# Designing a nanobody against a Brevundimonas mRNA interferase

The target is an mRNA interferase from Brevundimonas, possibly a single domain of it: MVQRGEIWWIKLDPTVGHKIRKTRPCVIVSPDAMNRSGASIIVPLTGGGAHRRFRVPASVQDKPGSAAVDQVRTVDHTRLGRRIGEADPRLLREVLAVLREMFED

The starting nanobody, numbered sequentially along its chain, is: QVQLVESGGGLVQPGGSLRLSCAASGFTFSTAIMNWYRQVPGQGLEWVTSITQYGSTSYADSVKGRFTVSRDNPKSTVSLQMNSLKPEDTGVYYCMADVNILIEEQHWGQGTQVTVSS

Computed backbone of the complex, before any changes:
Amino acid sequence: MVQRGEIWWIKLDPTVGHKIRKTRPCVIVSPDAMNRSGASIIVPLTGGGAHRRFRVPASVQDKPGSAAVDQVRTVDHTRLGRRIGEADPRLLREVLAVLREMFED
Amino acid sequence: QVQLVESGGGLVQPGGSLRLSCAASGFTFSTAIMNWYRQVPGQGLEWVTSITQYGSTSYADSVKGRFTVSRDNPKSTVSLQMNSLKPEDTGVYYCMADVNILIEEQHWGQGTQVTVSS
């Protein structure tokens, strides 16, 4: 039931020497046809890096942040934690536009 | 000083109901994402339900249709109505606040015991 525009916690693998798994909030950007197959393409949300190319400014819980479109990746659904909510439709639209820009010739 | 204080736990028969409450202070409640977790004896911590700052809810499959989460922003409280309780619902129930998901700022209550037994 993963859908485009949803925000989910993504569980990271433990690194050597770390006892606490880290999760990151991520926006699902893949189409729902792909989402039904057990993998999704995601874009992380972050508190920094607003000046970098391929970053989209975002307000998260009324706090400044950004969508790191340059860190787009595919994840298997076994890495999804709990659902946090949905992205603002405007944010999703802008993220998708930057994805198209990144891959233009 | 951040505080989350759960209440409303107790002993109840199978099929019964309980209403848990979590009183919050020391952070901006209205923008926090509020969560309920439980620790079942002999098992790890299990996510139960979340409610966003906008009131959108999500539930673990094991509690869907039986549990209802709600929030009262003026009173800085989140509540969990638990109906049709089963012995499998026995555990310590914790309130957790996601205050800032961008930096993983989370705060936990001390928990309240729920026991479902004949």
């Amino acid at each position: 039931m993963v859908q485009r525009g949803e925000i989910w916690w993504i569980k990271l693998d433990p690194t050597v020497g770390h006892k606490i798994r880290k999760t990151r909030p991520c926006v699902i950007v893949s189409p729902d046809a792909m989402n039904r197959s057990g993998a999704s393409i995601i874009v992380p949300l972050t508190g920094g890096g607003a000046h970098r190319r391929f970053r989209v400014p975002a307000s998260v819980q009324d706090k400044p942040g950004s969508a790191a479109v340059d860190q787009v990746r595919t994840v298997d659904h076994t890495r999804l934690g709990r659902r946090i909510g949905e992205a603002d439709p405007r944010l999703l639209r802008e993220v998708l536009a930057v994805l198209r820009e990144m891959f233009e010739d | 000083q951040v505080q989350l204080v759960e209440s409303g736990g107790g002993l109840v028969q199978p099929g019964g109901s309980l209403r848990l409450s979590c009183a919050a202070s020391g952070f901006t409640f209205s923008t926090a994402i509020m969560n309920w977790y439980r620790q079942v004896p002999g098992q790890g911590l299990e996510w139960v339900t979340s409610i966003t700052q906008y009131g959108s809810t999500s539930y673990a499959d094991s509690v869907k249709g039986r549990f209802t989460v709600s929030r009262d922003n003026p009173k800085s409280t989140v509540s969990l109505q638990m109906n049709s309780l089963k012995p499998e619902d026995t555990g310590v129930y914790y309130c957790m606040a996601d205050v800032n998901i961008l930096i993983e700022e989370q705060h936990w209550g001390q928990g309240t015991q729920v026991t479902v037994s004949s």

All structures here are computer models, and all effects on binding are predicted from them, not measured.

## L102→I

With L102→I in CDR3, the design ranks far lower than the starting nanobody. The original leucine packs against target L45, T46, G47 and V60, whereas the variant has no reliably modelled complex. Isoleucine is just as hydrophobic but branches next to the backbone, a shape that may fit this patch poorly.

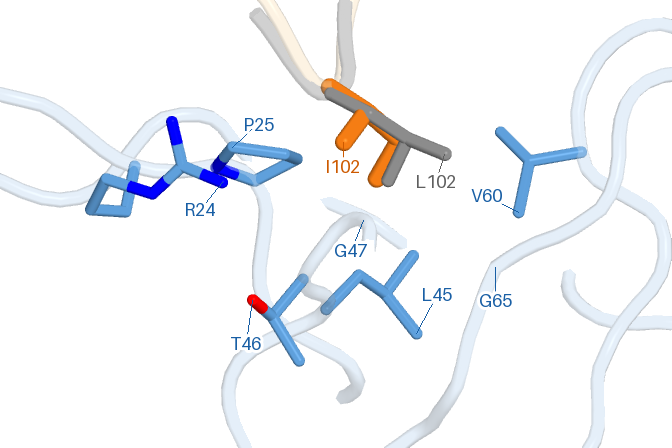
L102→I near target L45, T46, G47 and V60, with the old side chain gray, the new one orange and target residues blue. Only one of the repeated predictions is pictured each time, with dashes for its possible hydrogen bonds; only those that persist from model to model count as bonds in the text.

## E104→K

The CDR3 mutation E104→K is predicted to weaken binding greatly. The glutamate rests against target W9 and forms a salt bridge with R24. The lysine variant's placement is uncertain, but a positive charge beside that arginine would probably be repelled.

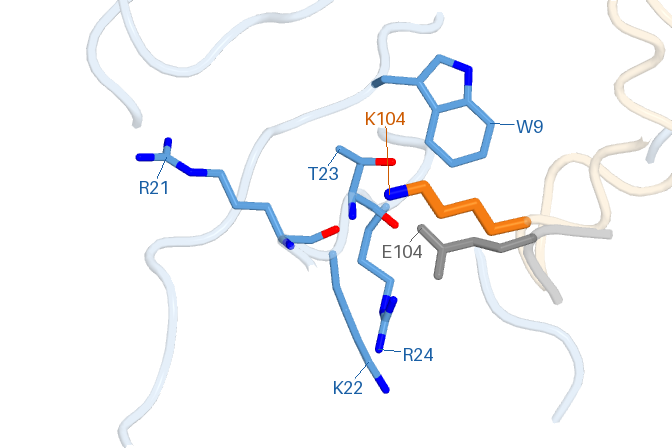
E104→K, overlaid on the earlier design's pose, near target W9, T23 and R24.

## I33→R

Introducing I33→R in CDR1 gives a design that ranks much lower. The isoleucine only grazes target Q61 and I84, and the variant cannot be placed with confidence. A long, positive side chain may be hard to accommodate so near target R82 and R83.

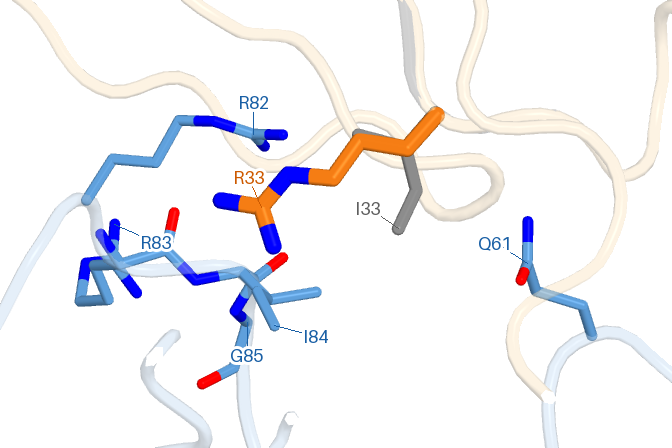
I33→R, overlaid on the earlier design's pose, near target Q61, R82, R83 and I84.

## I101→F

The design carrying I101→F in CDR3 is expected to be a far weaker binder. The isoleucine nestles among target W9, P25, V60, Q61 and I84, while its backbone hydrogen-bonds to Q61. No dependable complex emerges with phenylalanine, suggesting that this largely hydrophobic site has little room for a rigid ring.

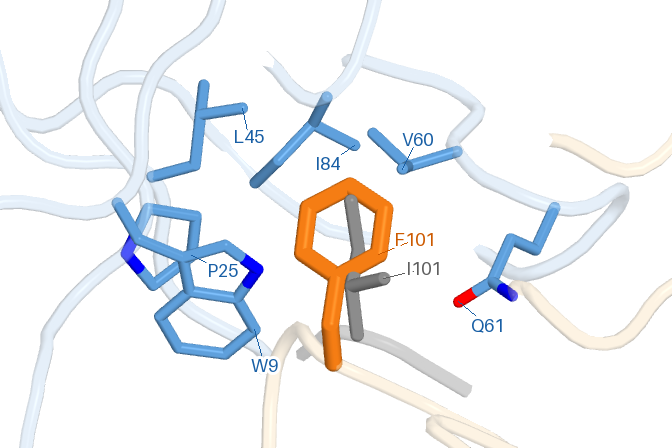
I101→F among target W9, P25, V60, Q61 and I84.

## V99→L

V99→L, also in CDR3, leaves the ranking essentially unchanged. The valine's backbone hydrogen-bonds to target Q61 and K63. Leucine merely brushes those residues, and binder T31 stops packing on Q61. These losses do not explain the even result, and the starting nanobody remains the running best.

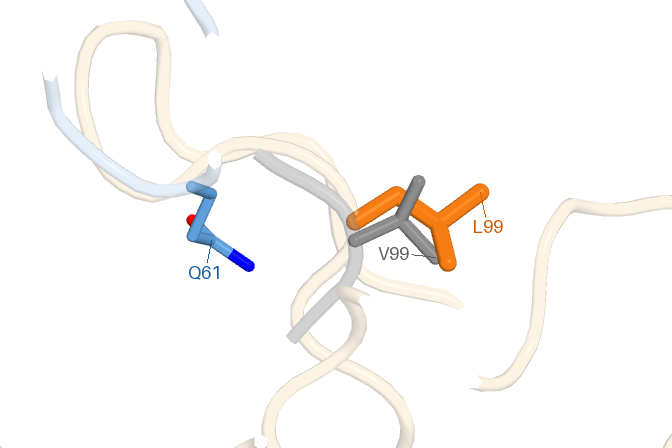
V99→L beside target Q61.

## N35→Y

In CDR1, N35→Y is predicted to weaken binding sharply. The compact asparagine hydrogen-bonds to target R82, as does binder Y37. Tyrosine can also form hydrogen bonds, but its ring may crowd the arginine, although the variant's model is too uncertain to show this.

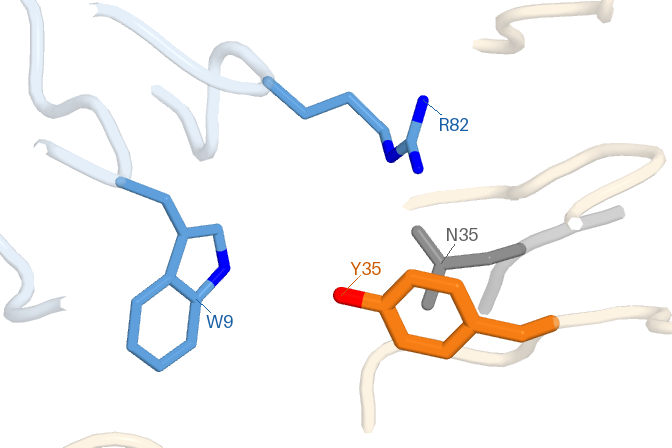
N35→Y near target W9 and R82.

## Q106→D

With Q106→D in CDR3, the design ranks far lower. The glutamine makes only glancing contact with target W9 and R82, and the variant yields no trustworthy complex. An acid near an arginine might seem attractive, and the light original contacts do not account for so large a drop.

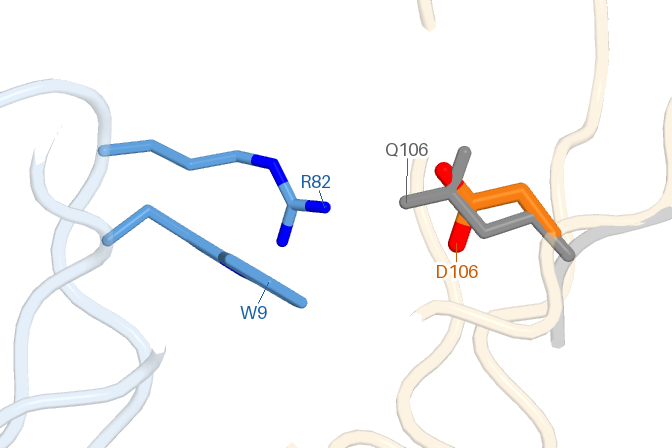
Q106→D, overlaid on the earlier design's pose, near target W9 and R82.

## L102→F

The CDR3 mutation L102→F is predicted to strengthen binding. Phenylalanine keeps the leucine's contacts with target L45, T46, G47 and V60 and extends to A58, K63, P64 and G65, although binder I101 stops packing on Q61. The broad, flat ring probably covers surface that leucine leaves bare. Set beside the isoleucine result, this suggests that reach and shape matter as well as hydrophobicity. This design becomes the running best, and F102 is carried forward.

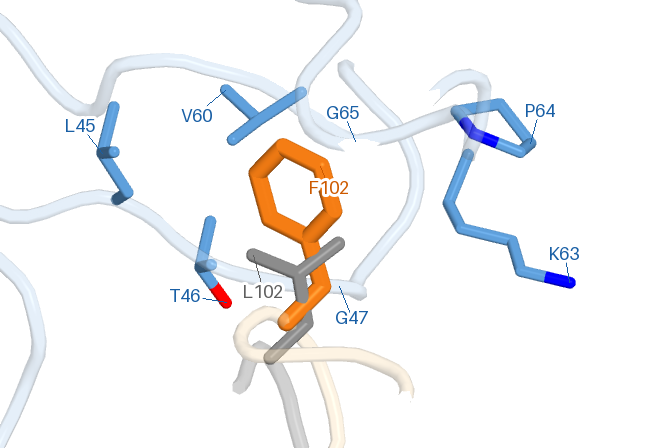
L102→F among target L45, T46, G47, V60, K63, P64 and G65.

## D98→P

Adding D98→P in CDR3 gives a design that ranks far below the running best. The aspartate forms a salt bridge with target R82 and a backbone hydrogen bond with Q61. The variant's contacts cannot be established, but proline removes the charge and constrains the backbone, so it could disturb both interactions.

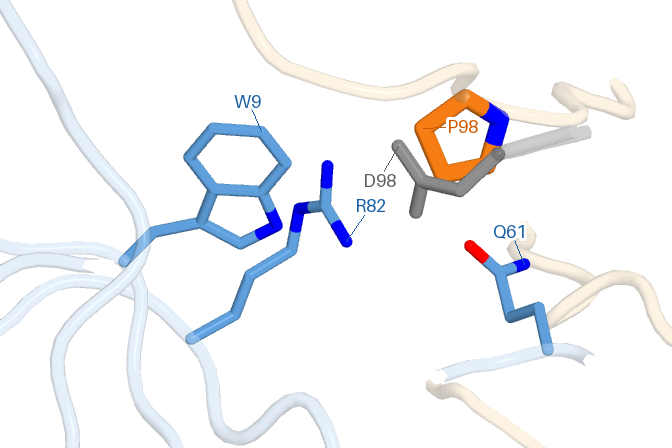
D98→P, overlaid on the earlier design's pose, near target W9, Q61 and R82.

## V99→G

A much weaker binder is expected from V99→G in CDR3. In the running best, the valine's backbone hydrogen-bonds to target Q61. Glycine has the same backbone groups, yet gives no convincing complex. Since leucine is tolerated in the starting nanobody, a side chain here may serve mainly to steady the loop, which glycine would make more flexible.

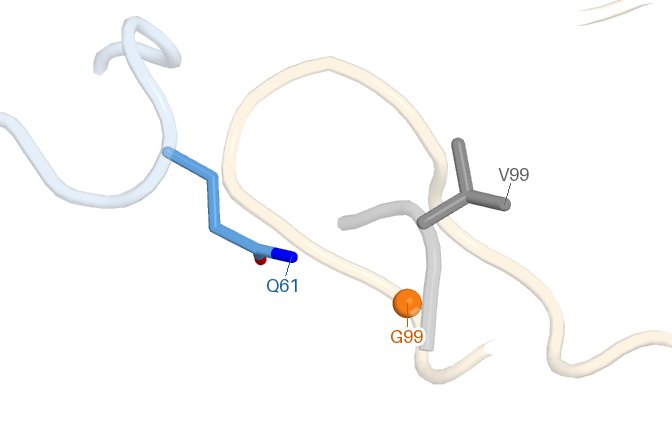
V99→G, overlaid on the earlier design's pose, beside target Q61.

## F102→P

F102→P in CDR3 is predicted to weaken binding substantially. The phenylalanine spans the target patch formed by L45, V60, P64 and their neighbours, while the proline variant has no reliable placement. Like isoleucine, proline holds its bulk close to the backbone and probably cannot reach across this surface. It may also bend the loop.

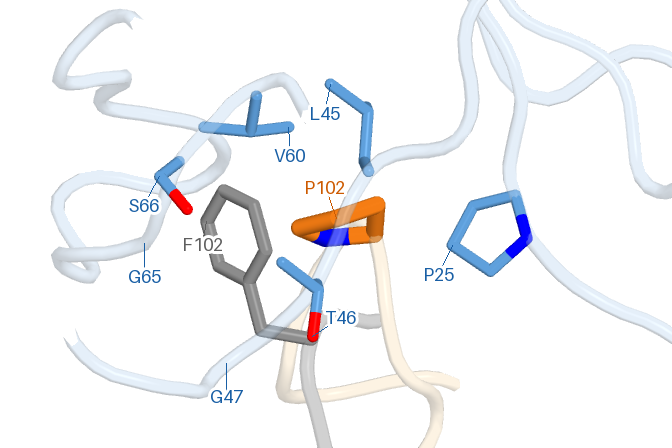
F102→P, overlaid on the earlier design's pose, near target L45, T46, G47, V60 and G65.

## D98→H

The design with D98→H in CDR3 ranks much lower. Histidine could in principle keep the aspartate's backbone hydrogen bond to target Q61, but not its salt bridge to R82. The new arrangement is uncertain, though both histidine and proline lack the negative charge, which points to that charge as important.

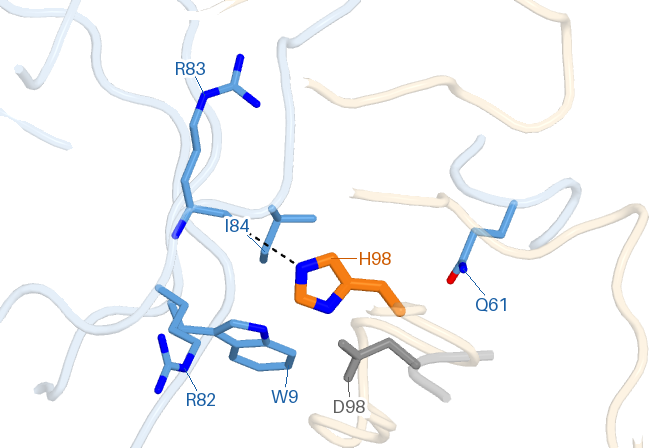
D98→H near target W9, Q61 and R82.

## M96→Y

At the base of CDR3, M96→Y is expected to produce a far weaker binder. The methionine only just reaches target R82, and the variant cannot be positioned reliably. So slight a contact explains little, but a stiff ring might disturb the binder residues gathered around that arginine.

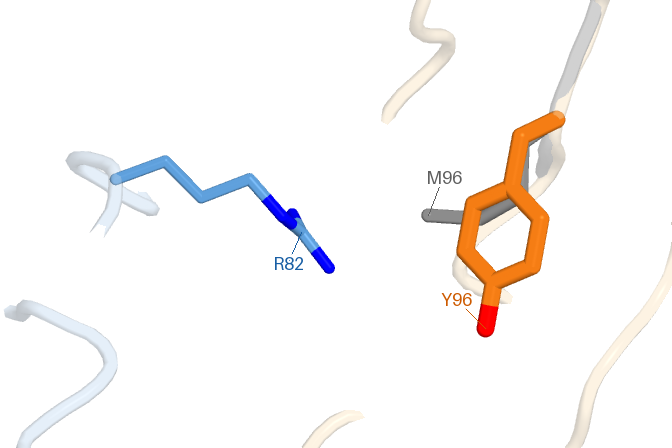
M96→Y, overlaid on the earlier design's pose, beside target R82.

## T31→F

Making T31→F in CDR1 sends the design far lower in the ranking. The threonine packs on target Q61 and hydrogen-bonds to it through the backbone. With no dependable model of the variant complex, one plausible reading is that a large hydrophobic ring suits the polar Q61–D62 loop poorly.

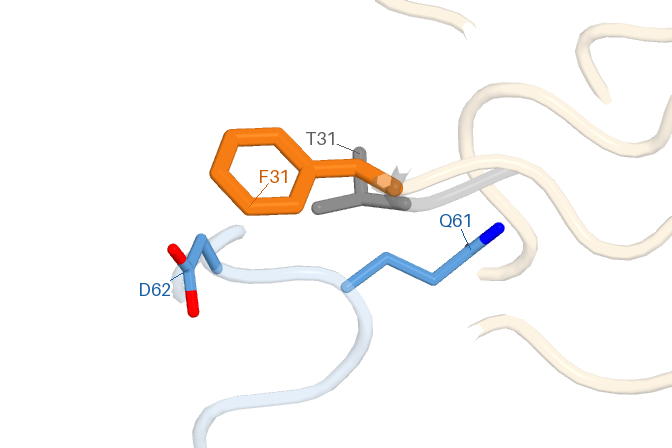
T31→F near target Q61 and D62.

## E104→Q

With E104→Q in CDR3, the design ranks higher. In the running best, the glutamate packs on target W9 but no longer forms its original salt bridge with R24. Glutamine keeps the packing and adds a hydrogen bond to the backbone of target T23, while binder F102 gains contact with S59.

The amide can donate a hydrogen bond, which a charged glutamate cannot, and it avoids the positive charge of lysine. That may explain why it suits the site. The design becomes the running best, carrying F102 and Q104.

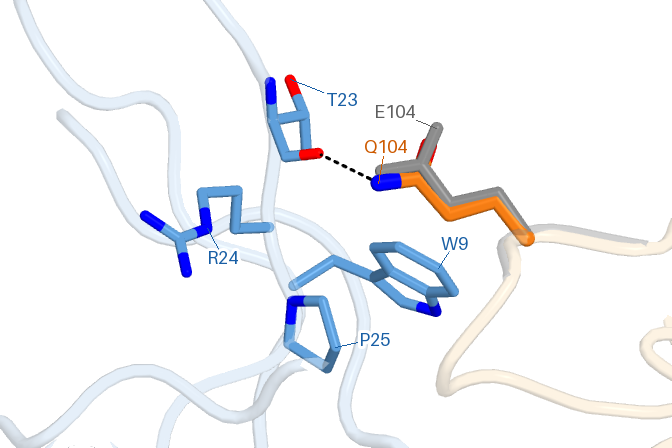
E104→Q near target W9, T23, R24 and P25.

## T52→N

In CDR2, T52→N is predicted to strengthen binding. The threonine lies only loosely against target R83, I84 and G85, whereas asparagine hydrogen-bonds to the backbone of I84. Its slightly longer reach probably turns a near miss into a defined contact. Elsewhere, binder V99 recovers a backbone hydrogen bond to Q61, and binder I33 loses packing on I84. N52 joins F102 and Q104 in the running best.

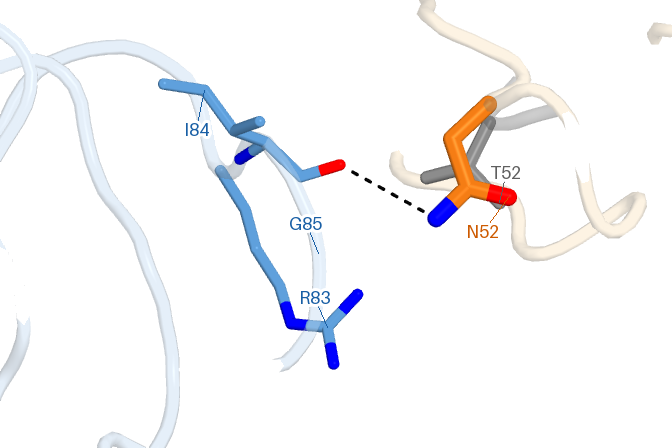
T52→N near target R83, I84 and G85.

## The resulting nanobody

The best design overall combines T52→N, L102→F and E104→Q. It ranks far higher than the starting nanobody, and its interface is modelled with confidence.

Its sequence is: QVQLVESGGGLVQPGGSLRLSCAASGFTFSTAIMNWYRQVPGQGLEWVTSINQYGSTSYADSVKGRFTVSRDNPKSTVSLQMNSLKPEDTGVYYCMADVNIFIQEQHWGQGTQVTVSS

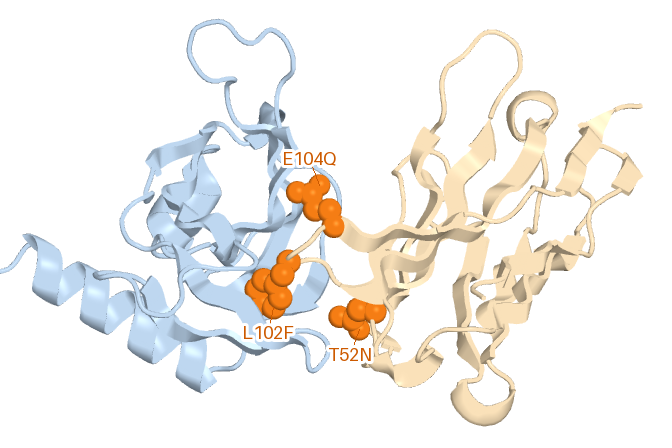
The final complex, with the target pale blue, the binder pale orange and the side chains at the three mutated positions as orange spheres.

## What this target wants from a binder

The predictions favor two differently shaped hydrophobic side chains in CDR3. Binder I101 fits among target W9, P25, V60 and I84, where a compact aliphatic group is preferred to a ring. Its neighbour F102 spreads over target L45, T46, A58–V60 and K63–G65, where a ring outranks leucine, isoleucine and proline.

Polar contacts surround this core. Target R82 pairs with the acidic binder D98, hydrogen-bonds to N35 and Y37, and packs against framework W47. Target Q61 hydrogen-bonds to the backbone of binder T31, D98, V99 and I101, so preserving the shape of these loops appears important. At binder positions 52 and 104, the models favor neutral amides that reach the target backbone at I84 and T23.

The predictions disfavor aromatic rings at binder positions 31, 35, 96 and 101, positive charges at 33 and 104, glycine at 99, aspartate at 106, and replacing the acid at 98. Even residues with little direct contact, such as binder M96 and Q106, can be costly to change.